Student: Which surface does this binder cover?

Tutor: An exposed strand and neighbouring loops on the biotin carboxyl carrier protein subunit of acetyl-CoA carboxylase from an Ignavibacteriales bacterium. All structures and binding changes here are computed, and none is confirmed by measurement.

Student: The target is MEELKEFYKVIIDDIPYEAKLTPKFLRRKKYSAPDTSKVTALIPGLIQEIYVRQGQQVKIGDKLLILEAMKMKNSIKASRDGIIKEVYVKPGSVVAKNEVLVEFQ

The starting minibinder, our first baseline, is RRVRIIFIIRDANGQIVQINEFEFDGSYMSELEVELLAEFLLRLMADSEGEFYYYYESGGYVYEYFIIFEDDQ

Computed backbone of the complex, before any changes:
């Protein structure tokens, strides 16, 4: 019986991570659903930092902003390559779940 | 010690529609405690109750996560 204590390089849609893979990650499956251009707050929190502006080119994995929730920093990252159409928030904004933060062109 | 929980939200075509990364000091947490936190965060983000195994489906989206325990060098 071997212990899985080694760290692995994991590439998720061209985003490299160095991670110890959990058993749940190793058993994951693929799915399909509809697309959207709007980046929303998945949990409520406080916007601490914003790394993008209108018209900015971003690549998948680039940080867009940091949302603080439950004393944790949540980095919200670009899900795709593209150009930022609009940023709807600023540092200090308190946001609710599902509030639109950033929109892609 | 440093812990990163990365959530990947995919649409029906398997395309990534959002990436959220939580980073915190997990020095005093077991691996099980970190997994339970990840599942709690997943439920908050998906806003529904369901069976957790390695993904969660809600509102036409699939919520996946993985956890990085960073080497303390």
């Amino acid at each position: 019986m071997e212990e899985l204590k080694e760290f692995y390089k994991v590439i998720i849609d061209d985003i490299p991570y160095e991670a110890k893979l959990t058993p749940k990650f190793l058993r994951r499956k693929k799915y399909s659903a509809p697309d959207t251009s709007k980046v929303t707050a998945l949990i409520p929190g406080l916007i601490q930092e914003i790394y993008v502006r209108q018209g900015q080119q971003v690549k998948i994995g680039d940080k867009l902003l940091i949302l603080e929730a439950m004393k944790m920093k949540n980095s919200i990252k670009a899900s795709r390559d593209g150009i930022i159409k609009e940023v709807y928030v600023k540092p200090g904004s308190v946001v609710a779940k599902n509030e639109v933060l950033v929109e892609f062109q | 010690r440093r812990v990163r929980i990365i959530f990947i939200i995919r649409d029906a075509n398997g395309q990534i529609v959002q990436i959220n990364e939580f980073e915190f000091d997990g020095s005093y947490m077991s691996e099980l405690e970190v997994e339970l936190l990840a599942e709690f965060l997943l439920r908050l983000m998906a806003d529904s109750e369901g069976e957790f195994y390695y993904y969660y489906e809600s509102g036409g989206y699939v919520y996946e996560y993985f956890i990085i325990f960073e080497d303390d060098q």

How do they meet?

Tutor: The binder's second strand pairs with the target's strand from Lys73 to Lys77, while its helix covers target Leu42, Ile43, Met70 and Met72.

Student: The first round edits the binder with glycine in place of Ala12, phenylalanine in place of Leu44 and lysine in place of Asp47. What happens?

Tutor: Predicted binding is weaker. Helix position 44 trades target Met70 and a backbone hydrogen bond to Lys97 for Ile43 and Pro44. Loop position 47 now sets a positive charge beside target Lys97, possibly unfavourably, and position 12 leaves target Ser32.

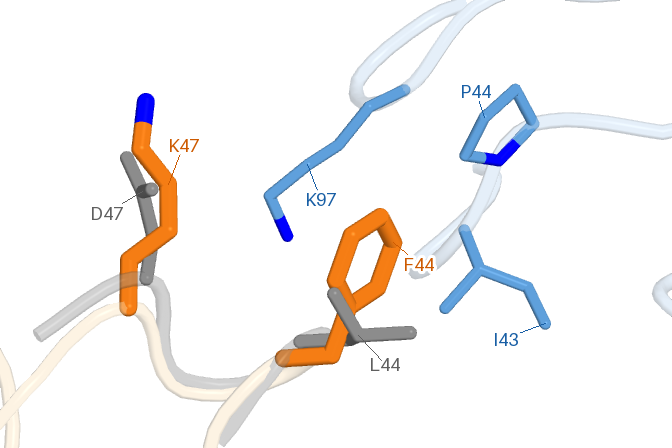
Phenylalanine in place of Leu44 and lysine in place of Asp47 near target Ile43, Pro44 and Lys97, with old side chains gray, new ones orange and target residues blue. Here and below, any dashes link polar atoms that lie close in one sampled model; a bond that most other predictions lack is treated as absent in the text.

Student: Lysine in place of Asp11, threonine in place of Phe22 and glutamate in place of Ile67?

Tutor: The design ranks lower, with no reliable pose. Phe22, on the pairing strand, lies against target Ile43, Met72 and Asn74, a patch threonine may be too small to cover. The other two originally only graze the target.

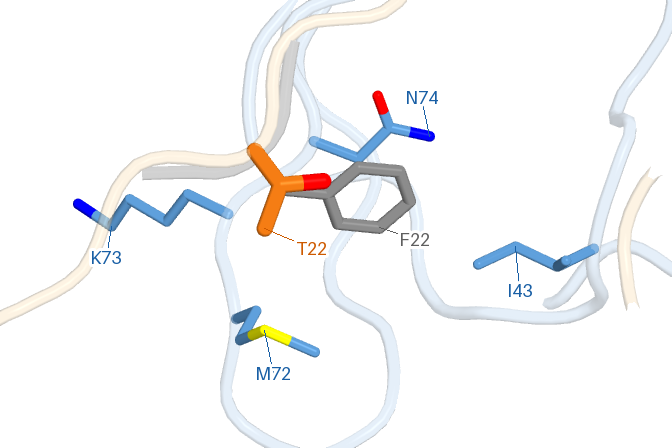
Threonine in place of Phe22, near target Ile43, Met72 and Asn74.

Student: Leucine in place of Phe22 and tryptophan in place of Tyr54?

Tutor: This scores below the baseline, its placement uncertain. Leucine stays hydrophobic but lacks the flat ring, while loop residue Tyr54's contacts with target Arg27 and Arg28 are also at stake.

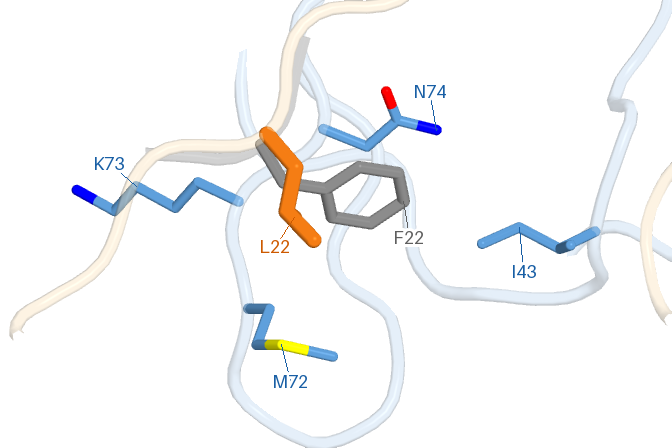
Leucine in place of Phe22, near target Ile43, Met72 and Asn74.

Student: Valine in place of Arg4, glutamine in place of Asn13 and glutamate in place of Asp47?

Tutor: It ranks far lower, without a dependable pose. Removing Arg4's positive charge near target Lys97's fellow lysine, Lys77, looks helpful, and glutamate retains the negative charge that faces Lys97, so the contacts leave this unexplained.

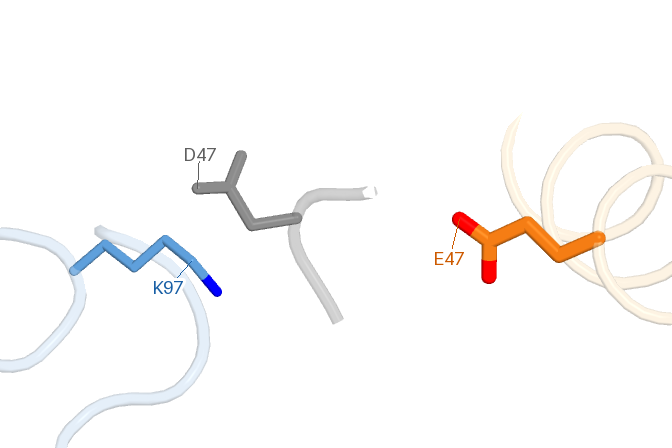
Glutamate in place of Asp47, near target Lys97.

Student: Glutamate in place of Asp11 and tyrosine in place of Phe24?

Tutor: Predicted binding weakens, and docking is uncertain. Phe24, on the pairing strand, rests against target Met72, where a hydroxyl may fit poorly, though the loop edit could also matter.

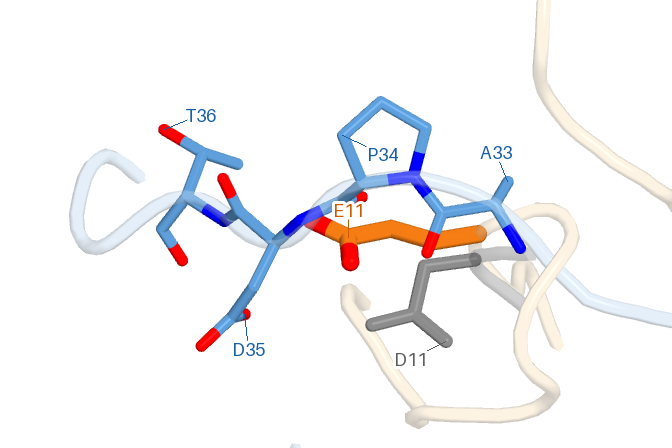
Glutamate in place of Asp11, near target Ala33 and Pro34.

Student: Arginine in place of Gln15, alanine in place of Tyr53 and alanine in place of Gly59?

Tutor: The modelled interface improves, making this the baseline. These loop positions have little or no target contact, so the effect may be indirect. The binder shifts, bringing Ile16, Ile19 and Tyr56 against target Phe7, Ile11 and Arg27 respectively, while Asp47 leaves target Lys97.

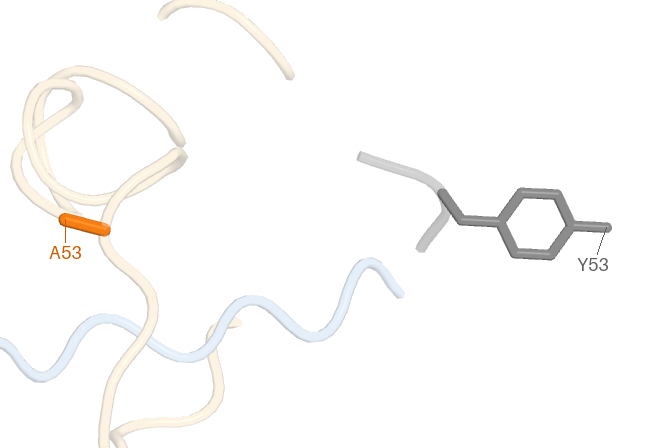
Alanine in place of Tyr53, with no target residue close enough to draw.

Student: Lysine in place of Arg43, glutamine in place of Glu51 and lysine in place of Gly60?

Tutor: It ranks about level, so the baseline stays. None of these helix or loop positions holds the target, though a shift loses contacts with target Phe7, Ile11 and Ile12.

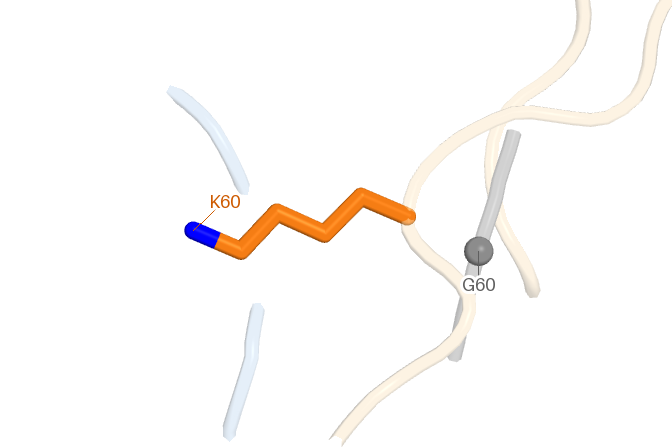
Lysine in place of Gly60, with no target residue close enough to draw.

Student: Glutamine in place of Asn20, isoleucine in place of Leu37, aspartate in place of Ala46 and phenylalanine in place of Tyr61?

Tutor: This scores far below the baseline and finds no convincing pose. Strand residue Asn20 hydrogen-bonds to target Asn74, and helix residue Leu37 touches target Met72. Reshaping either could disturb the fit, but neither is tested alone.

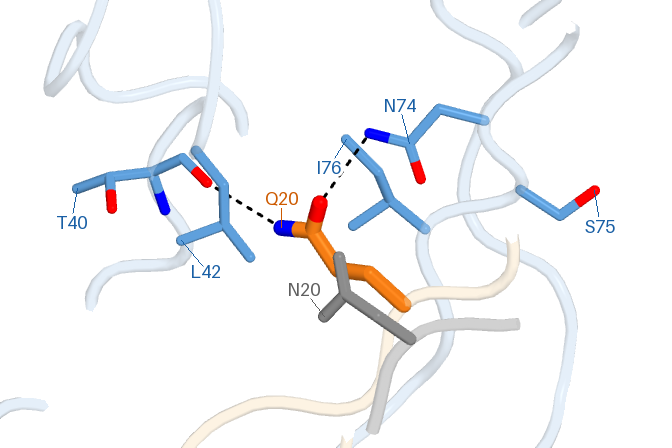
Glutamine in place of Asn20, near target Leu42, Asn74 and Ile76.

Student: Alanine in place of Arg10 and glycine in place of Asp11?

Tutor: The modelled interface deteriorates. Position 11 leaves target Pro34, and the shifted binder gains contacts with target Ile76 and Tyr17 but loses others with Phe7, Ile11 and Arg27. Glycine may loosen the loop.

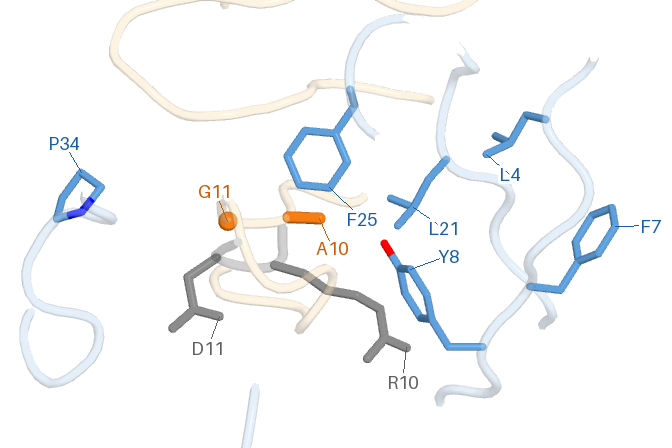
Alanine in place of Arg10 and glycine in place of Asp11, near target Phe7, Phe25 and Pro34.

Student: Glutamate in place of Phe22, methionine in place of Leu44, isoleucine in place of Val62 and tyrosine in place of Glu64?

Tutor: Predicted binding is far weaker, with no trustworthy placement. A charge against target Ile43 and Met72 is a plausible cause, although Leu44's contact with target Met70 and Val62's with target Phe25 could suffer too.

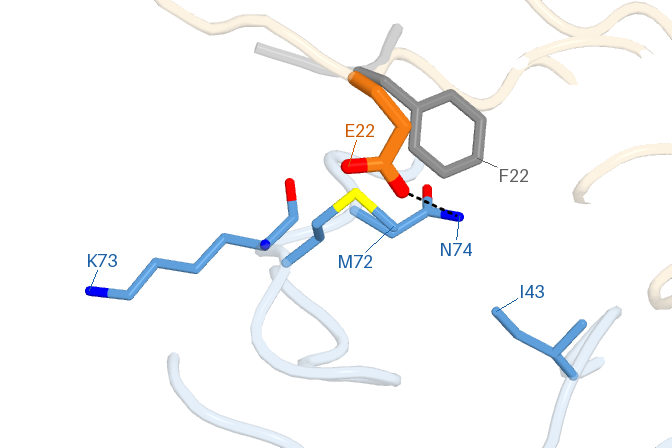
Glutamate in place of Phe22, near target Ile43, Met72 and Asn74.

Student: Proline in place of Gly14, arginine in place of Leu32, serine in place of Glu39 and aspartate in place of Ala59?

Tutor: Predicted binding is stronger, and all four carry forward. None of the new loop or helix residues steadily touches the target, and contacts with target Phe7, Ile12 and Met70 are lost. Proline might stiffen its loop, but the contacts don't explain the gain.

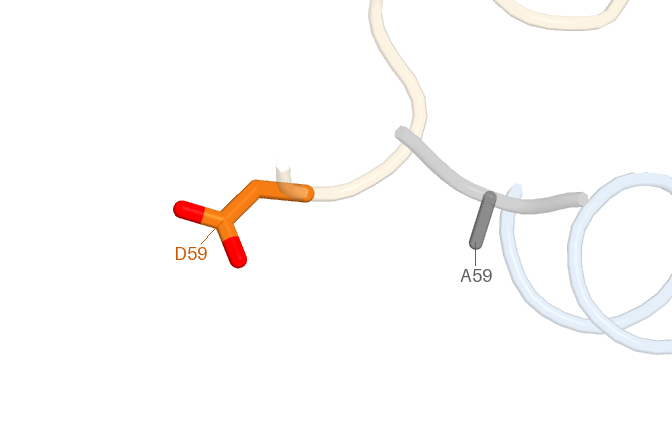
Aspartate in place of Ala59, with no target residue close enough to draw.

Student: Tyrosine in place of Ala12 and glutamate in place of Tyr61?

Tutor: The variant ranks lower. Loop residue Tyr12 gains a backbone hydrogen bond to target Tyr31, and strand residue Glu61 reaches target Pro34. However, binder Glu21 loses its backbone hydrogen bond to target Asn74, perhaps a costly trade.

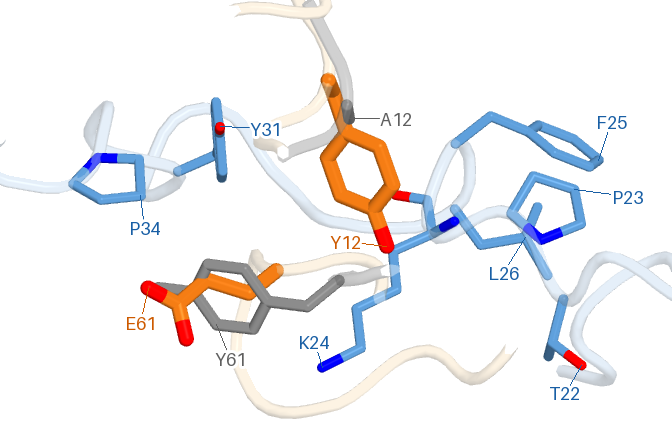
Tyrosine in place of Ala12 and glutamate in place of Tyr61, near target Tyr31 and Pro34.

Student: Glutamine in place of Asn20 and tyrosine in place of Phe22?

Tutor: The modelled interface deteriorates sharply. Glutamine keeps the hydrogen bond to target Asn74 and also reaches Leu42 and Ile76, while tyrosine loses target Ile43. The hydroxyl may suit that hydrophobic spot poorly, or glutamine may crowd the strand.

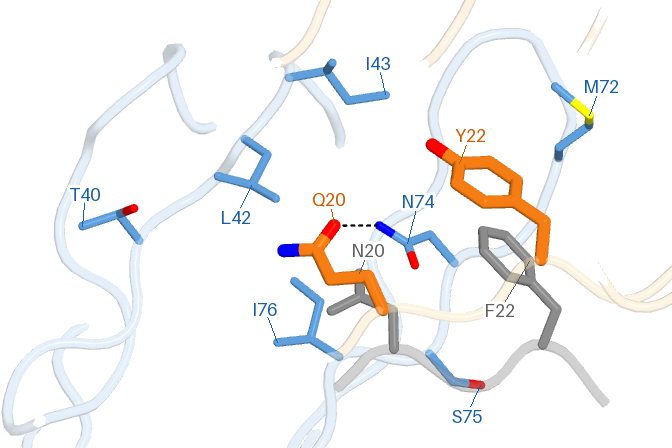
Glutamine in place of Asn20 and tyrosine in place of Phe22, near target Leu42, Ile43 and Asn74.

Student: Glutamate in place of Met45, tyrosine in place of Asp47 and arginine in place of Phe52?

Tutor: It scores far below the baseline, with the pose unresolved. Helix residue Met45 touches target Leu42, an unlikely home for a charge, and tyrosine removes the negative charge beside target Lys97.

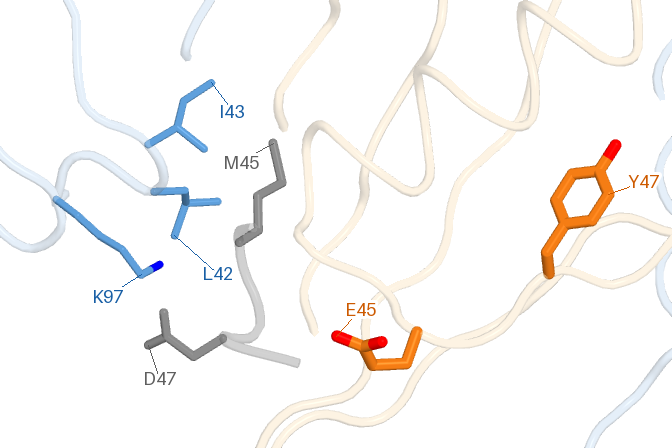
Glutamate in place of Met45 and tyrosine in place of Asp47, near target Leu42, Ile43 and Lys97.

Student: Serine in place of Asp47 and lysine in place of Tyr65?

Tutor: Predicted binding is weaker. Serine loses target Lys97, and strand position 65 has no steady contact either way. Binder Glu21's backbone bond to target Asn74 also goes, and these losses may outweigh new contacts with target Pro34 and Met70.

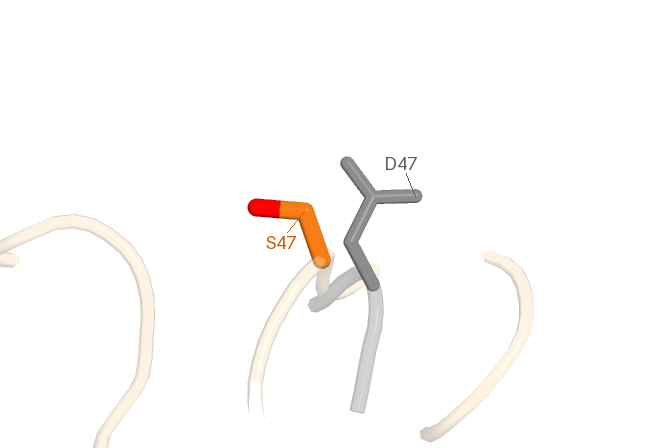
Serine in place of Asp47, with no target residue close enough to draw.

Student: Aspartate in place of Tyr54 and lysine in place of Ser58?

Tutor: This scores above the baseline and replaces it. Loop position 54 gives up target Ile11, strand position 58 stays clear, and the pose shifts. No new contact accounts for the improvement.

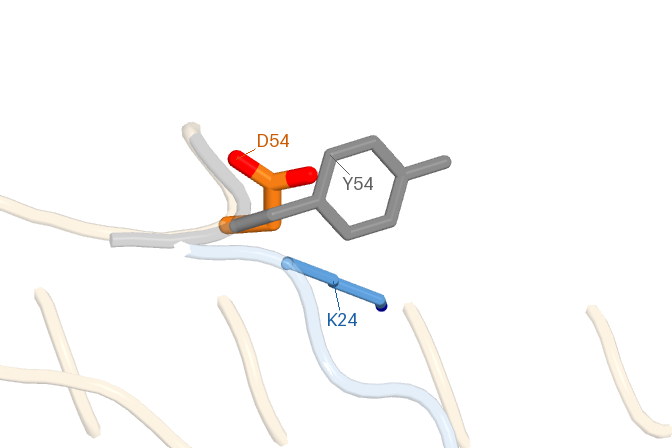
Aspartate in place of Tyr54, near target Lys24.

Student: Tyrosine in place of Ile16, tyrosine in place of Asn20, aspartate in place of Phe22 and histidine in place of Tyr61?

Tutor: The design ranks far lower and has no credible pose. Ile16's contact with target Ser79, Asn20's bond to target Asn74 and Phe22's hydrophobic cover are all at risk together.

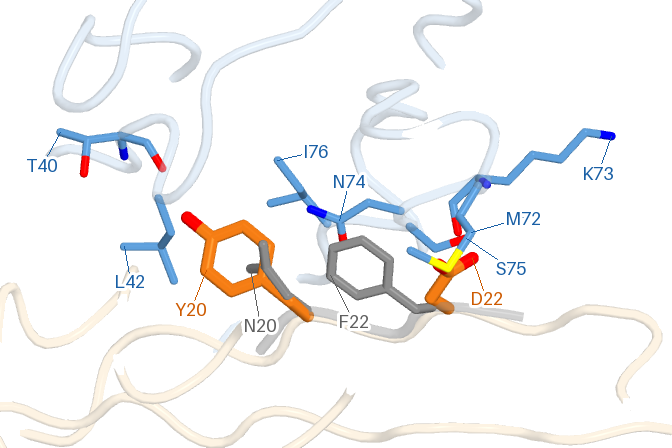
Tyrosine in place of Asn20 and aspartate in place of Phe22, near target Leu42, Met72 and Asn74.

Student: Serine in place of Arg10, valine in place of Glu31 and aspartate in place of Glu35?

Tutor: Predicted binding is essentially unchanged, so the baseline stays. Both helix edits reach target Phe7, but binder Leu41 loses target Met72, possibly cancelling the benefit. Serine only brushes target Arg28.

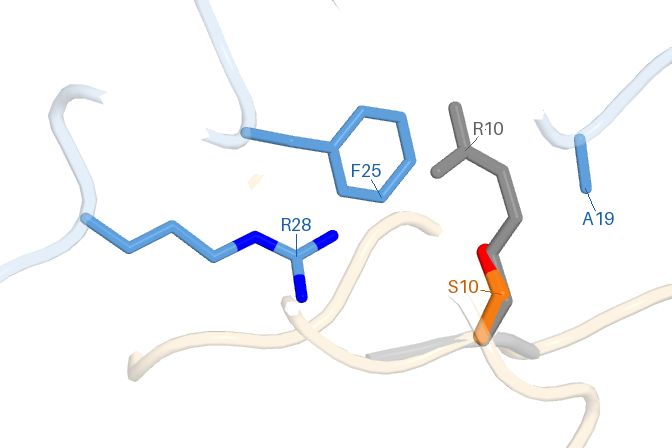
Serine in place of Arg10, near target Phe25 and Arg28.

Student: Which design is best overall?

Tutor: The one combining rounds six, eleven and sixteen, which ranks far above the start with a confidently modelled interface: RRVRIIFIIRDANPRIVQINEFEFDGSYMSEREVELLASFLLRLMADSEGEFADYYEKDGYVYEYFIIFEDDQ

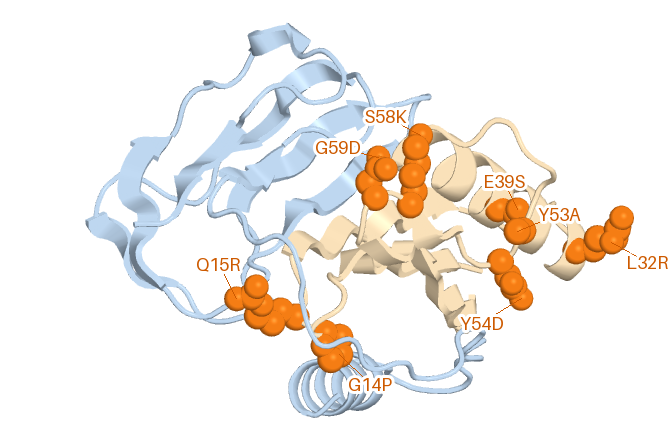
The final complex, with the target pale blue, the binder pale orange and side chains differing from the start as orange spheres.

Student: What does this target want?

Tutor: The predictions favor a binder strand, Val17 to Glu23, making backbone hydrogen bonds along target Lys73 to Ser79, with compact, polar Asn20 at target Asn74 and acidic Glu21 at target Lys77. They favor hydrophobic cover for target Leu42, Ile43, Met70 and Met72 from binder Ile9, Phe22, Phe24, Leu37, Phe40, Leu41 and Met45, with Asp47 beside target Lys97.

Gains come from peripheral edits that preserve this core. Although no edit is tested alone, the predictions argue against replacing Phe22, enlarging Asn20, putting charge on the hydrophobic patch, or trading strand hydrogen bonds for loop contacts.